Designing a minibinder against a DUF2383 domain from Alteromonas lipolytica

The surface that the binder covers is a mostly helical face of a DUF2383 domain-containing protein from Alteromonas lipolytica, where nonpolar side chains lie among polar and charged ones. The binder is an 84-residue miniprotein that rests two helices on this face. All structures and binding effects described here are predicted by computation, and none has been measured.

Target sequence: MFIDLLRTGEKTYQQAAQQHANPQYKTAIFVLKNEKRHALRLLENQDYQQCDSPMADDDKHRLTALLERYKQPLALEDFIEIEQRLLSCLHGSLTRISPCALSLNLRKIAVRQQQCLEKLSLQQNGSGLL

Starting binder sequence: VSVDKEEIEDVKLFKKFVKEFIKVLKKGGGGNKEAKKEFLEFAADFVRDLLETAEDEEEDEEDEEYREELIRLLKELLRLLRRA

Folding the sequences together gives this model.
């Protein structure tokens, strides 16, 4: 589920960047795309095949809804909201998981995503350019 | 984490978008110039982080060519962002 969200997000951002005319929008979307790719590489380079998914049933419903939202035409502010919700689900799951290689990599992903979204949100609030 | 051909193509595409954005900024038709410059500084920080990661990673002989190309592209992109 979480890996599928990362892959779907990467593909969605690739398409959105190609279809939009505004170069600032394209640049911001591409940052989001590269964050998804970085997260995927971090998870795919580790052997977690024996680890269970960390997601609770409540998070599963929220993640399924996020997959459906990616399929809709969205503005940059909607993508930032989707990513903020994903990050919130990830933080919630990390409080329930015992320390392991998977949880360490998920914490790295969460920290990086938090920093990226903070910078993008400041640009969104301060500029109105996106 | 290995550099591959797809990552190089992604950085080339990102560079193209940044060039287009810088053209809009120089023409003055993009609204608030200060906010746009702040966004370019954010993009520069992002590229600097990518460059540090690429420079810190040591690769096998087979992957070193991709790593060197990525470093070259990221340095060029960072120069473009700082000149804006």
């Amino acid at each position: 589920m979480f890996i599928d969200l990362l892959r779907t997000g990467e593909k969605t951002y690739q398409q959105a960047a190609q279809q939009h005319a505004n170069p600032q929008y394209k640049t911001a979307i591409f940052v989001l795309k590269n964050e998804k790719r970085h997260a995927l590489r971090l998870l795919e380079n580790q052997d977690y095949q024996q680890c269970d998914s960390p997601m609770a049933d409540d998070d599963k419903h929220r993640l399924t809804a996020l997959l459906e939202r990616y399929k809709q035409p969205l503005a940059l502010e909607d993508f930032i909201e989707i990513e903020q919700r994903l990050l919130s689900c990830l933080h919630g799951s990390l409080t329930r998981i015992s320390p392991c290689a998977l949880s360490l990599n998920l914490r790295k992903i969460a920290v990086r995503q938090q920093q990226c979204l903070e910078k993008l949100s400041l640009q969104q609030n301060g500029s109105g350019l996106l | 984490v290995s550099v591959d051909k797809e990552e190089i193509e992604d950085v080339k595409l990102f560079k193209k978008f940044v060039k287009e954005f810088i053209k809009v900024l120089k023409k003055g038709g993009g609204g608030n110039k200060e906010a746009k410059k702040e966004f370019l500084e954010f993009a520069a920080d992002f590229v600097r982080d990518l460059l540090e990661t690429a420079e810190d990673e040591e690769e096998d002989e087979e992957d070193e060519e991709y790593r060197e190309e990525l470093i070259r592209l990221l340095k060029e992109l960072l120069r473009l962002l700082r000149r804006a």

At the outset, the binder's first helix lays Phe14, Phe17 and Phe21 along the target from Pro23 to Val31, while the binder's Asp4, Glu7 and Asp10 pair with the target's Lys33, Arg37 and Arg41. The second helix adds Phe39, Phe42 and Phe46. Every substitution is made in the binder, and each variant is built on and compared with the best design so far.

1. What does Ser2→Thr/Asp4→Thr/Phe17→Leu do? It is predicted to be damaging and is dropped. In the starting design, Ser2 grazes the target's Arg41, Asp4 forms a salt bridge with Arg37, and Phe17, in the first helix, lies against the target's Ala17, Lys26 and Phe30. The variant gives up a charge and an aromatic ring together, but it cannot be placed reliably on the target, so its contacts are unknown and no single substitution can be blamed.

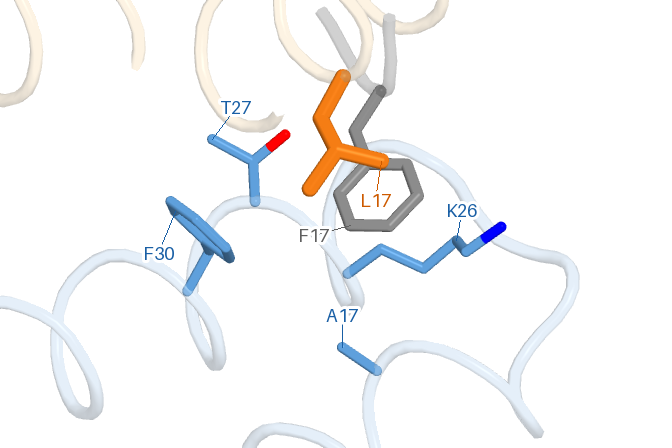
Phe17→Leu near the target's Ala17, Lys26, Thr27 and Phe30, with the old side chain in gray, the new one in orange and target residues in blue. Dashes in these pictures mark polar contacts in a single prediction; the discussion ignores those that don't recur across predictions.

2. Does Glu7→Asp in the first helix matter? It is predicted to be tolerated, without gain, so Glu7 stays. Glutamate leans on the target's Arg37 and Arg41 and pairs with Arg41, whereas the shorter aspartate forms salt bridges with both. The extra pairing may simply offset the lost packing.

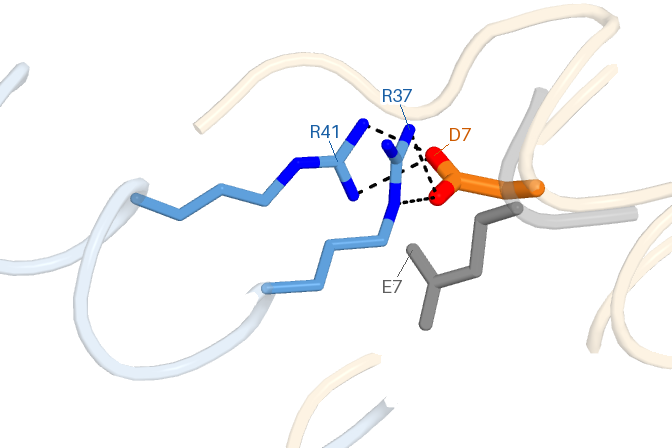
Glu7→Asp beside the target's Arg37 and Arg41.

3. How does Asp10→Thr/Ala35→Lys/Glu38→Lys fare? This variant is predicted to bind more weakly and is set aside. Asp10 touches the target's Phe30 and pairs with Lys33 and Arg37, although it also sits near the target's like-charged Glu10. In the second helix, Ala35 only brushes the target's Gln123, and Glu38 has no stable partner. No dependable binding arrangement emerges for the variant. Removing acids and adding lysines may suit this basic surface poorly, but the effects cannot be separated.

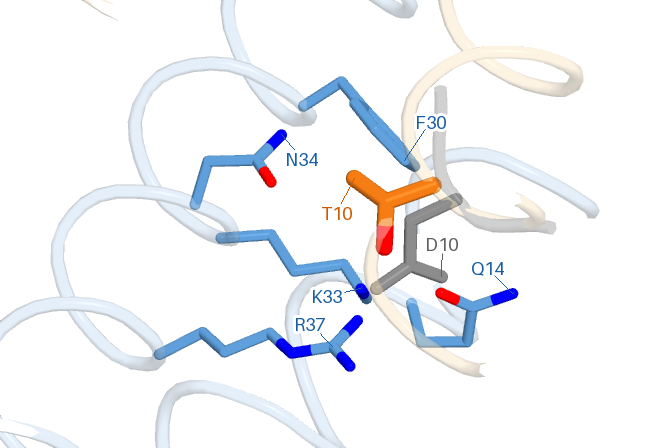
Asp10→Thr, with the variant laid onto the earlier design's pose, near the target's Gln14, Phe30, Lys33, Asn34 and Arg37.

4. What follows from Phe17→Asp? Predicted binding is about the same, and Phe17 is retained. Aspartate gives up the ring's contacts with the target's Ala17 and Phe30 but stays against Lys26 and forms a salt bridge with it. Elsewhere, the binder's Leu13 leaves Phe30, its Phe42 leaves Val31, and its Asp10 is no longer close to the target's Glu10. The electrostatic gains plausibly make up for the lost nonpolar contact.

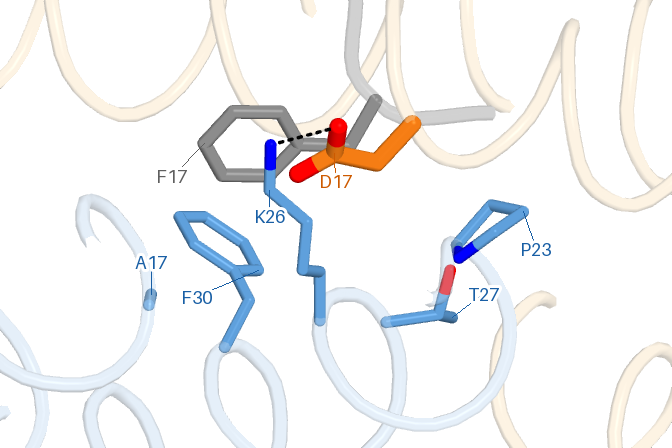
Phe17→Asp among the target's Ala17, Pro23, Lys26, Thr27 and Phe30.

5. What is the effect of Glu20→Arg? It is expected to hurt and is not kept. Glu20, in the first helix, rests against the target's Pro23, and with arginine the position of the binder becomes uncertain. Repulsion from the target's nearby Lys26 is a possible cause, though there are no reliable contacts to confirm it.

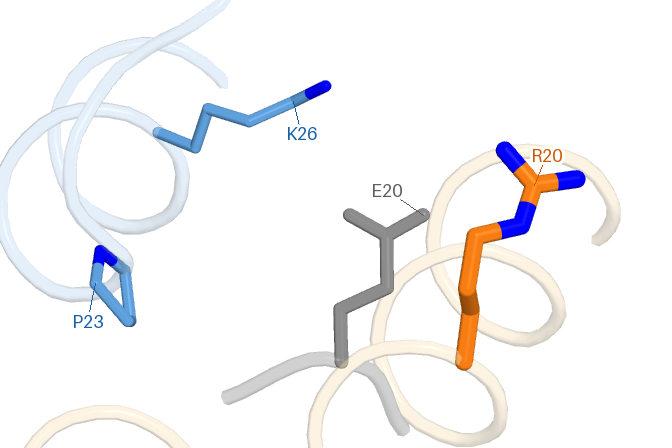
Glu20→Arg near the target's Pro23 and Lys26.

6. And Glu6→His, near the start of the first helix? The modelled interface is essentially unchanged, so Glu6 remains. The glutamate only skims the target's Arg37, and histidine finds no lasting partner, so there seems to be little to lose in this exchange.

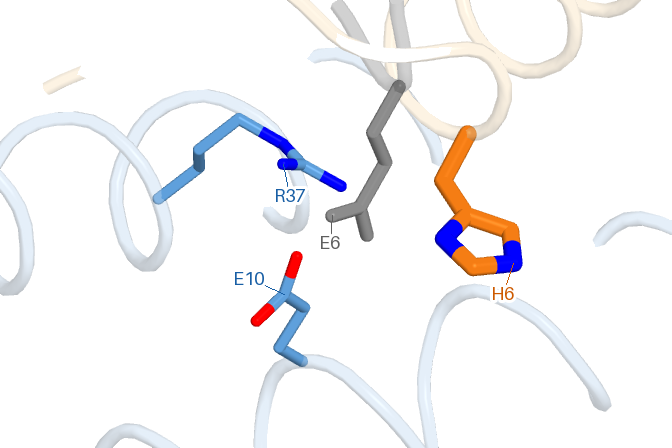
Glu6→His near the target's Glu10 and Arg37.

7. What happens with Ala43→Leu in the second helix? It is predicted to be advantageous, and the variant becomes the best design so far. Alanine makes no steady contact, while leucine reaches the target's Thr27, probably filling space that a methyl group leaves empty. The binder's Leu13 also slips off the target's Phe30, and its Asp10 is no longer near the target's Glu10, which may ease some repulsion.

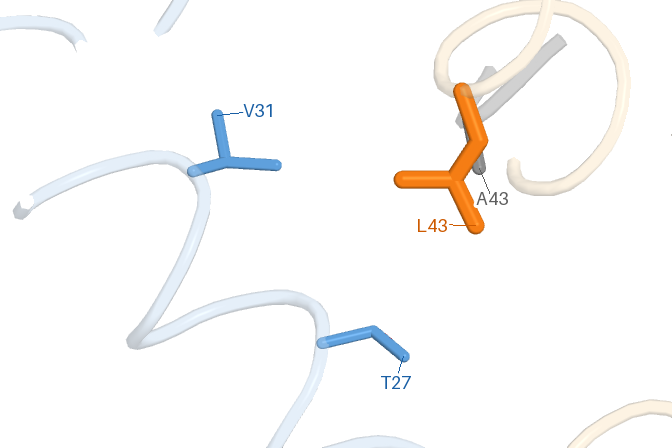
Ala43→Leu beside the target's Thr27 and Val31.

8. How does Leu13→Phe/Glu38→Asp/Phe42→Tyr compare? The modelled interface deteriorates, and all three are discarded. Leu13 now lies against the target's Gln18, which phenylalanine hardly reaches. Position 38 exchanges a glancing contact with the target's Gln123 for a salt bridge with Lys119, and Tyr42 keeps the contacts of Phe42 with Val31 and Lys119. These changes do not clearly explain the loss, although poorer packing at 13 or an awkwardly placed hydroxyl at 42 could contribute.

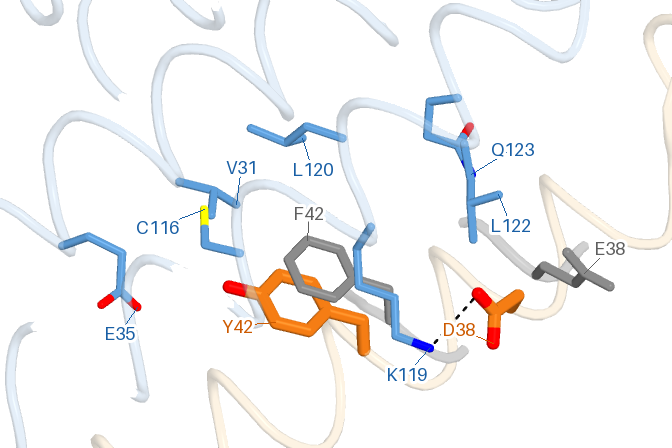
Phe42→Tyr and Glu38→Asp near the target's Val31, Glu35, Cys116, Lys119, Leu120, Leu122 and Gln123.

9. Does Glu57→Arg, in a binder loop, make a difference? It is predicted to be neutral and is not carried forward. Glu57 has no regular partner in this design, and arginine brings a positive charge close to the target's Arg41. Any repulsion appears mild, perhaps because a loop side chain can move and stay solvated.

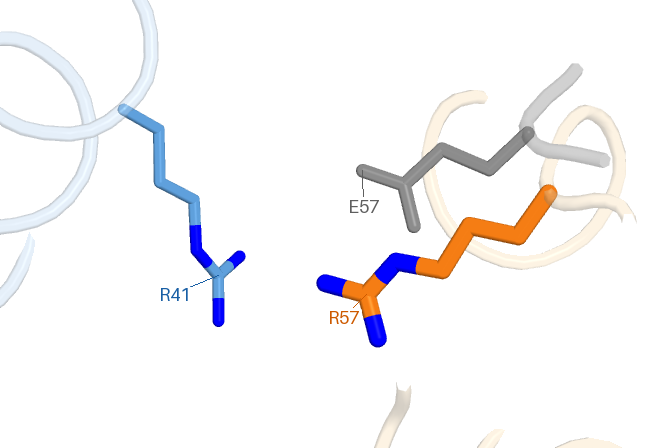
Glu57→Arg near the target's Arg41.

10. What comes of Phe14→Leu/Lys36→Leu/Phe46→Leu? Weaker binding is predicted, so the best design so far stands. At 14, leucine keeps the target's Phe30 but loses Thr27, and at 46 it keeps Val31 but loses Asn34. Leu36 settles against the target's Gln24, which lysine only grazed, while the binder's Phe21 comes away from Pro23. The smaller side chains at 14 and 46 probably cover less of the target, but neither is tested alone.

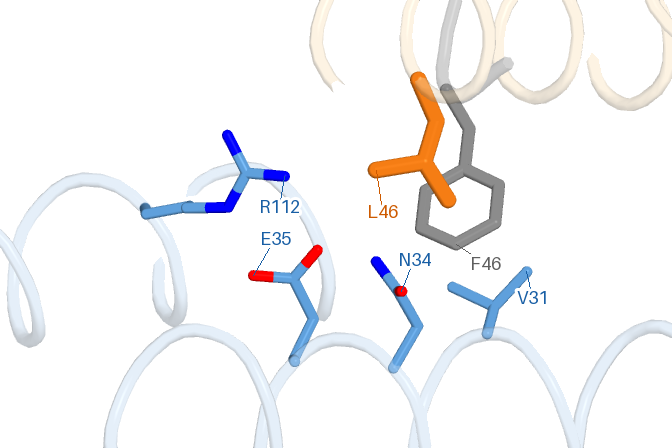
Phe46→Leu near the target's Val31, Asn34, Glu35 and Arg112.

11. What does Phe39→His bring to the second helix? It is expected to help and joins Leu43 in the best design so far. Phenylalanine sits against the target's Gln24, Thr27, Ala28 and Gln123. Histidine occupies much the same site and adds hydrogen bonds to Thr27, Gln123 and the backbone of Gln24, while the binder's Asp4 regains its salt bridge with Arg37. A ring with polar nitrogens likely suits this site because it can satisfy groups that phenylalanine merely covers.

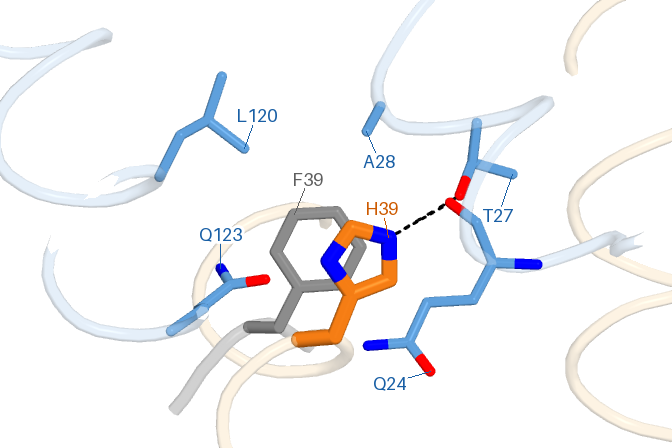
Phe39→His among the target's Gln24, Thr27, Ala28, Leu120 and Gln123.

12. Where does Glu6→Asp/Asp10→Asn/Phe46→His lead? The variant is predicted to bind more tightly, and all three substitutions are carried forward. Position 6 goes from touching the target's Arg37 to forming a salt bridge with it. Asn10 stays on Phe30 and replaces the salt bridges to Lys33 and Arg37 with hydrogen bonds to Lys33 and Asn34 and packing against Arg37. His46 keeps Val31, reaches Glu35, and hydrogen-bonds to Asn34 and Glu35, where phenylalanine could only touch Asn34. The neighbours shift too: Arg37 pairs with the binder's Glu7 instead of Asp4, Leu13 moves from the target's Gln18 to Phe30, and Phe14 moves from Thr27 to Val31. Better polar matching is a reasonable explanation, but the credit belongs to the set.

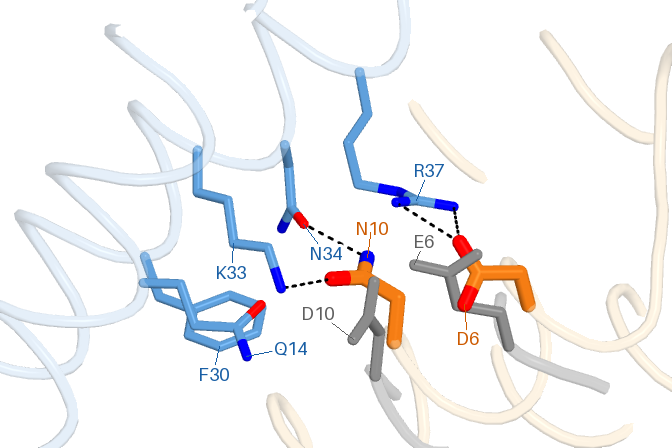
Asp10→Asn and Glu6→Asp near the target's Gln14, Phe30, Lys33, Asn34 and Arg37.

13. How does Glu7→Asp/Leu13→Glu/Glu57→Met turn out? The combination is predicted to be tolerated but no better, and it is left behind. Asp7 keeps the salt bridge with the target's Arg37 and adds one with Arg41. Glu13 holds leucine's contact with Phe30 and hydrogen-bonds to the target's Gln14 and Gln18. Glu57, which by now pairs with Arg41, gives way to a methionine that only rests against it. Gains and losses may cancel, or each may be small.

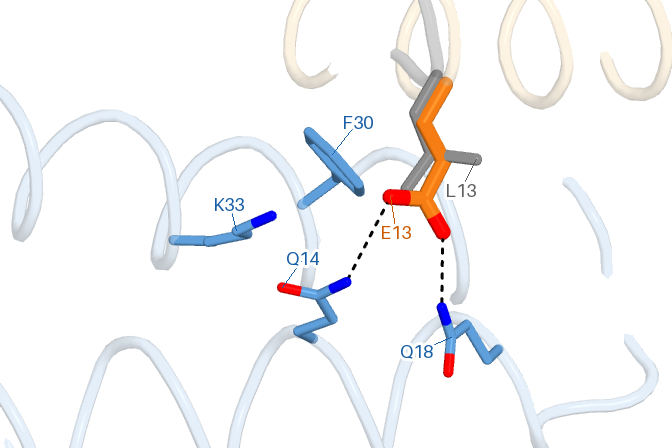
Leu13→Glu near the target's Gln14, Gln18, Phe30 and Lys33.

14. What about Asp49→Met in the second helix? Predicted binding hardly moves, and the design keeps Asp49. Aspartate is only loosely in touch with the target's Arg112 and Lys119, while methionine lies along Arg112. That packing seems worth about as much as the acid it replaces.

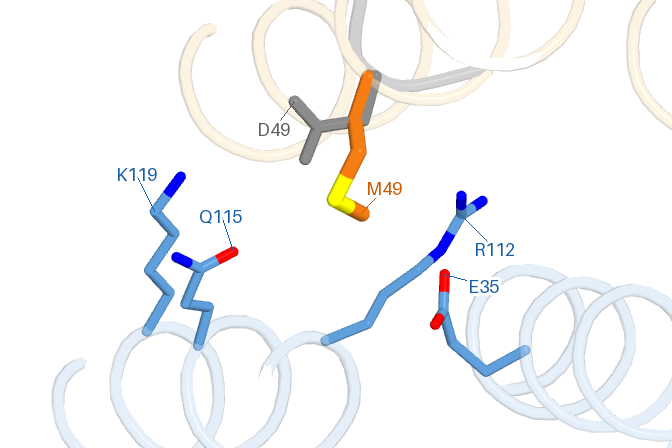
Asp49→Met near the target's Glu35, Arg112, Gln115 and Lys119.

15. What does Leu13→Glu do by itself? No real change in binding is predicted, so Leu13 stays. Glutamate preserves the contact with the target's Phe30, hydrogen-bonds to Gln14 and Gln18, and forms a salt bridge with Lys33. These bonds may do little more than repay the cost of drawing a charged group away from water.

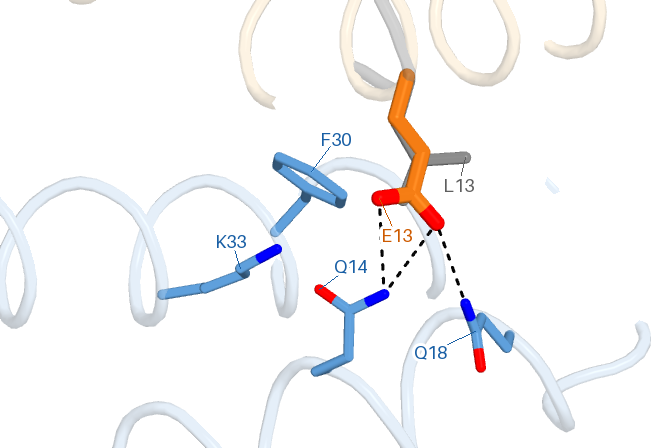
Leu13→Glu beside the target's Gln14, Gln18, Phe30 and Lys33.

16. How is Phe17→Tyr received? It is predicted to be tolerated, with no advantage, and is not adopted. Tyrosine keeps the contacts with the target's Ala17, Lys26 and Phe30, loses the one with Gln18, and makes no new hydrogen bond. Together with the earlier aspartate result, this suggests that position 17 has some latitude.

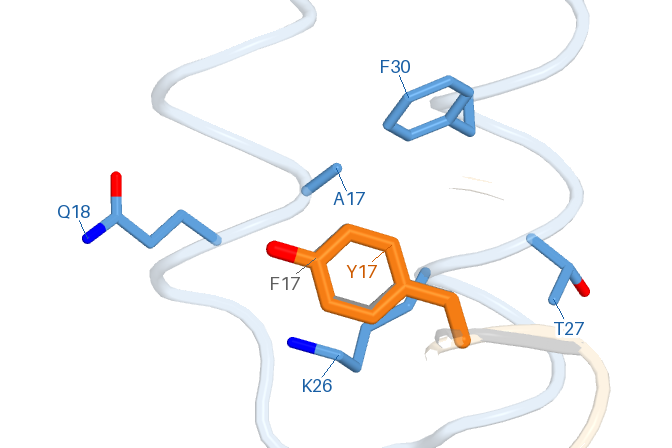
Phe17→Tyr among the target's Ala17, Gln18, Lys26, Thr27 and Phe30.

17. What changes with Asn10→Lys? The modelled interface is about as good as before, and Asn10 is retained. Lysine lies against the target's Gln14 and Lys33, giving up asparagine's hydrogen bonds and its packing with Phe30 and Arg37. The binder's Asp6 and Glu7 both lose Arg37, though Glu7 picks up Arg41 and Leu13 gains Gln18. The contacts do not explain why this costs so little, but the result cautions against treating Asn10 as essential.

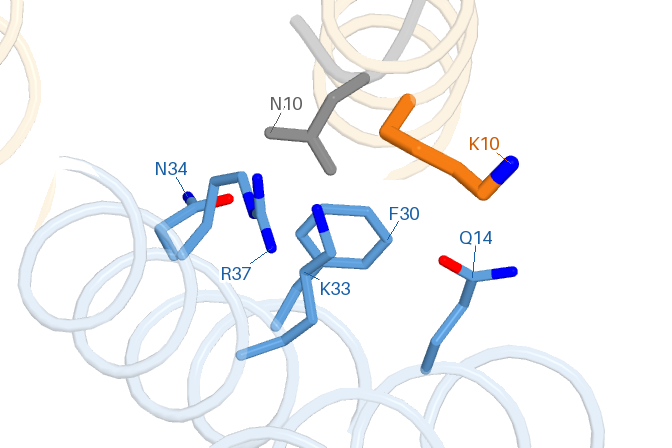
Asn10→Lys near the target's Gln14, Phe30, Lys33, Asn34 and Arg37.

18. Does Leu50→Glu alter the picture? Its predicted effect is neutral, so Leu50 remains. Leucine, in the second helix, lightly touches the target's Asn34 and Arg112. Glutamate forms a salt bridge with Arg112 but also approaches the target's acidic Glu35. The binder's His46 stops packing against Glu35, its Thr53 loses a hydrogen bond to Arg112, and Arg41 switches from the binder's Glu57 to Glu7. The new salt bridge appears to be offset by the repulsion and lost contacts.

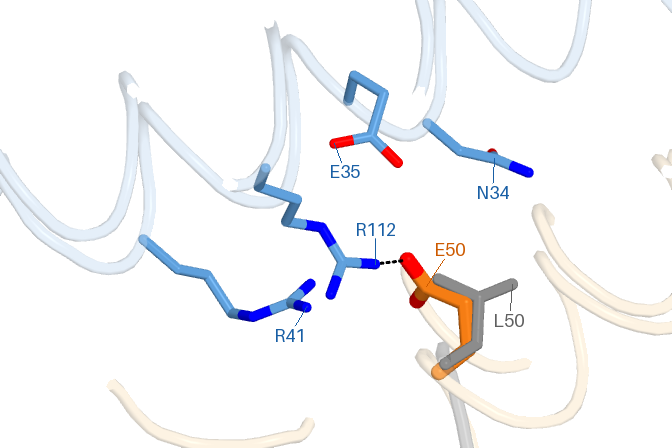
Leu50→Glu near the target's Asn34, Glu35, Arg41 and Arg112.

19. What results from Val1→Ser/Asp49→Met/Thr53→Asp? The modelled interface improves, and all three substitutions are kept. Neither valine nor serine at the binder's first position holds a contact with the target. Met49 again replaces aspartate's faint contacts by lying along the target's Arg112, and Asp53, in the second helix, turns threonine's hydrogen bond with that arginine into a salt bridge. The target's Arg41 pairs with Glu7 in place of Glu57. Because Asp49→Met alone was neutral, Asp53 or its combination with Met49 is a plausible source of the gain, although no variant isolates it.

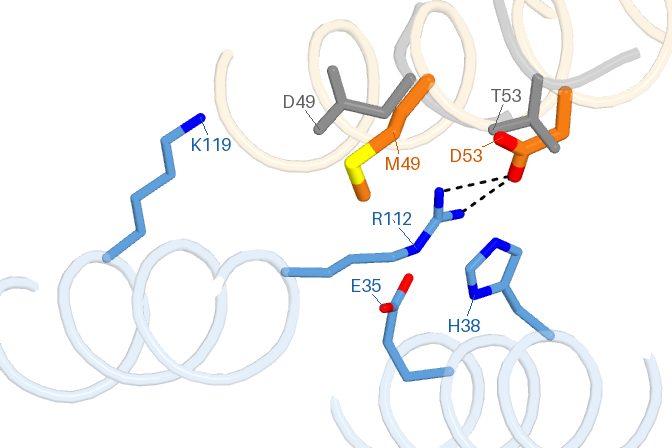
Thr53→Asp and Asp49→Met near the target's Glu35, His38, Arg112 and Lys119.

This last variant is the best design overall. It carries Val1→Ser/Glu6→Asp/Asp10→Asn/Phe39→His/Ala43→Leu/Phe46→His/Asp49→Met/Thr53→Asp and is predicted to bind far more tightly than the starting design, with a confidently modelled interface.

Final binder sequence: SSVDKDEIENVKLFKKFVKEFIKVLKKGGGGNKEAKKEHLEFLADHVRMLLEDAEDEEEDEEDEEYREELIRLLKELLRLLRRA

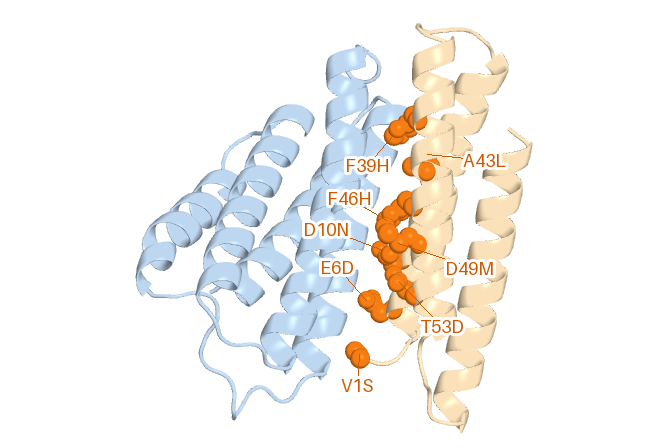
The whole final complex, with the target in pale blue, the binder in pale orange and the side chains that differ from the start as orange spheres.

What does this target want from a binder? The predictions favor a nonpolar centre over the target's Thr27, Phe30 and Val31, supplied by the binder's Phe14, Phe42 and Leu43, with Phe21 covering Pro23 and Gln24. Where that centre meets polar target groups, they favor rings that can hydrogen-bond. The clearest cases for individual substitutions are leucine over alanine at 43 and histidine over phenylalanine at 39, while His46, facing the target's Asn34 and Glu35, is supported only as part of a set.

Around the edge, the favored design places acids opposite the target's basic residues: Asp6 and Glu7 at Arg37 and Arg41, Asp45 at Lys119, and Asp53, beside Met49, at Arg112. Binder positions 10, 13 and 17 accept quite different side chains, and an added salt bridge often brings no predicted gain when other contacts are lost. The predictions argue against arginine at 20 and, less specifically, against the combinations that shrink the rings at 14 and 46, swap acids for neutral or basic residues, or enlarge positions 13 and 42 while shortening 38.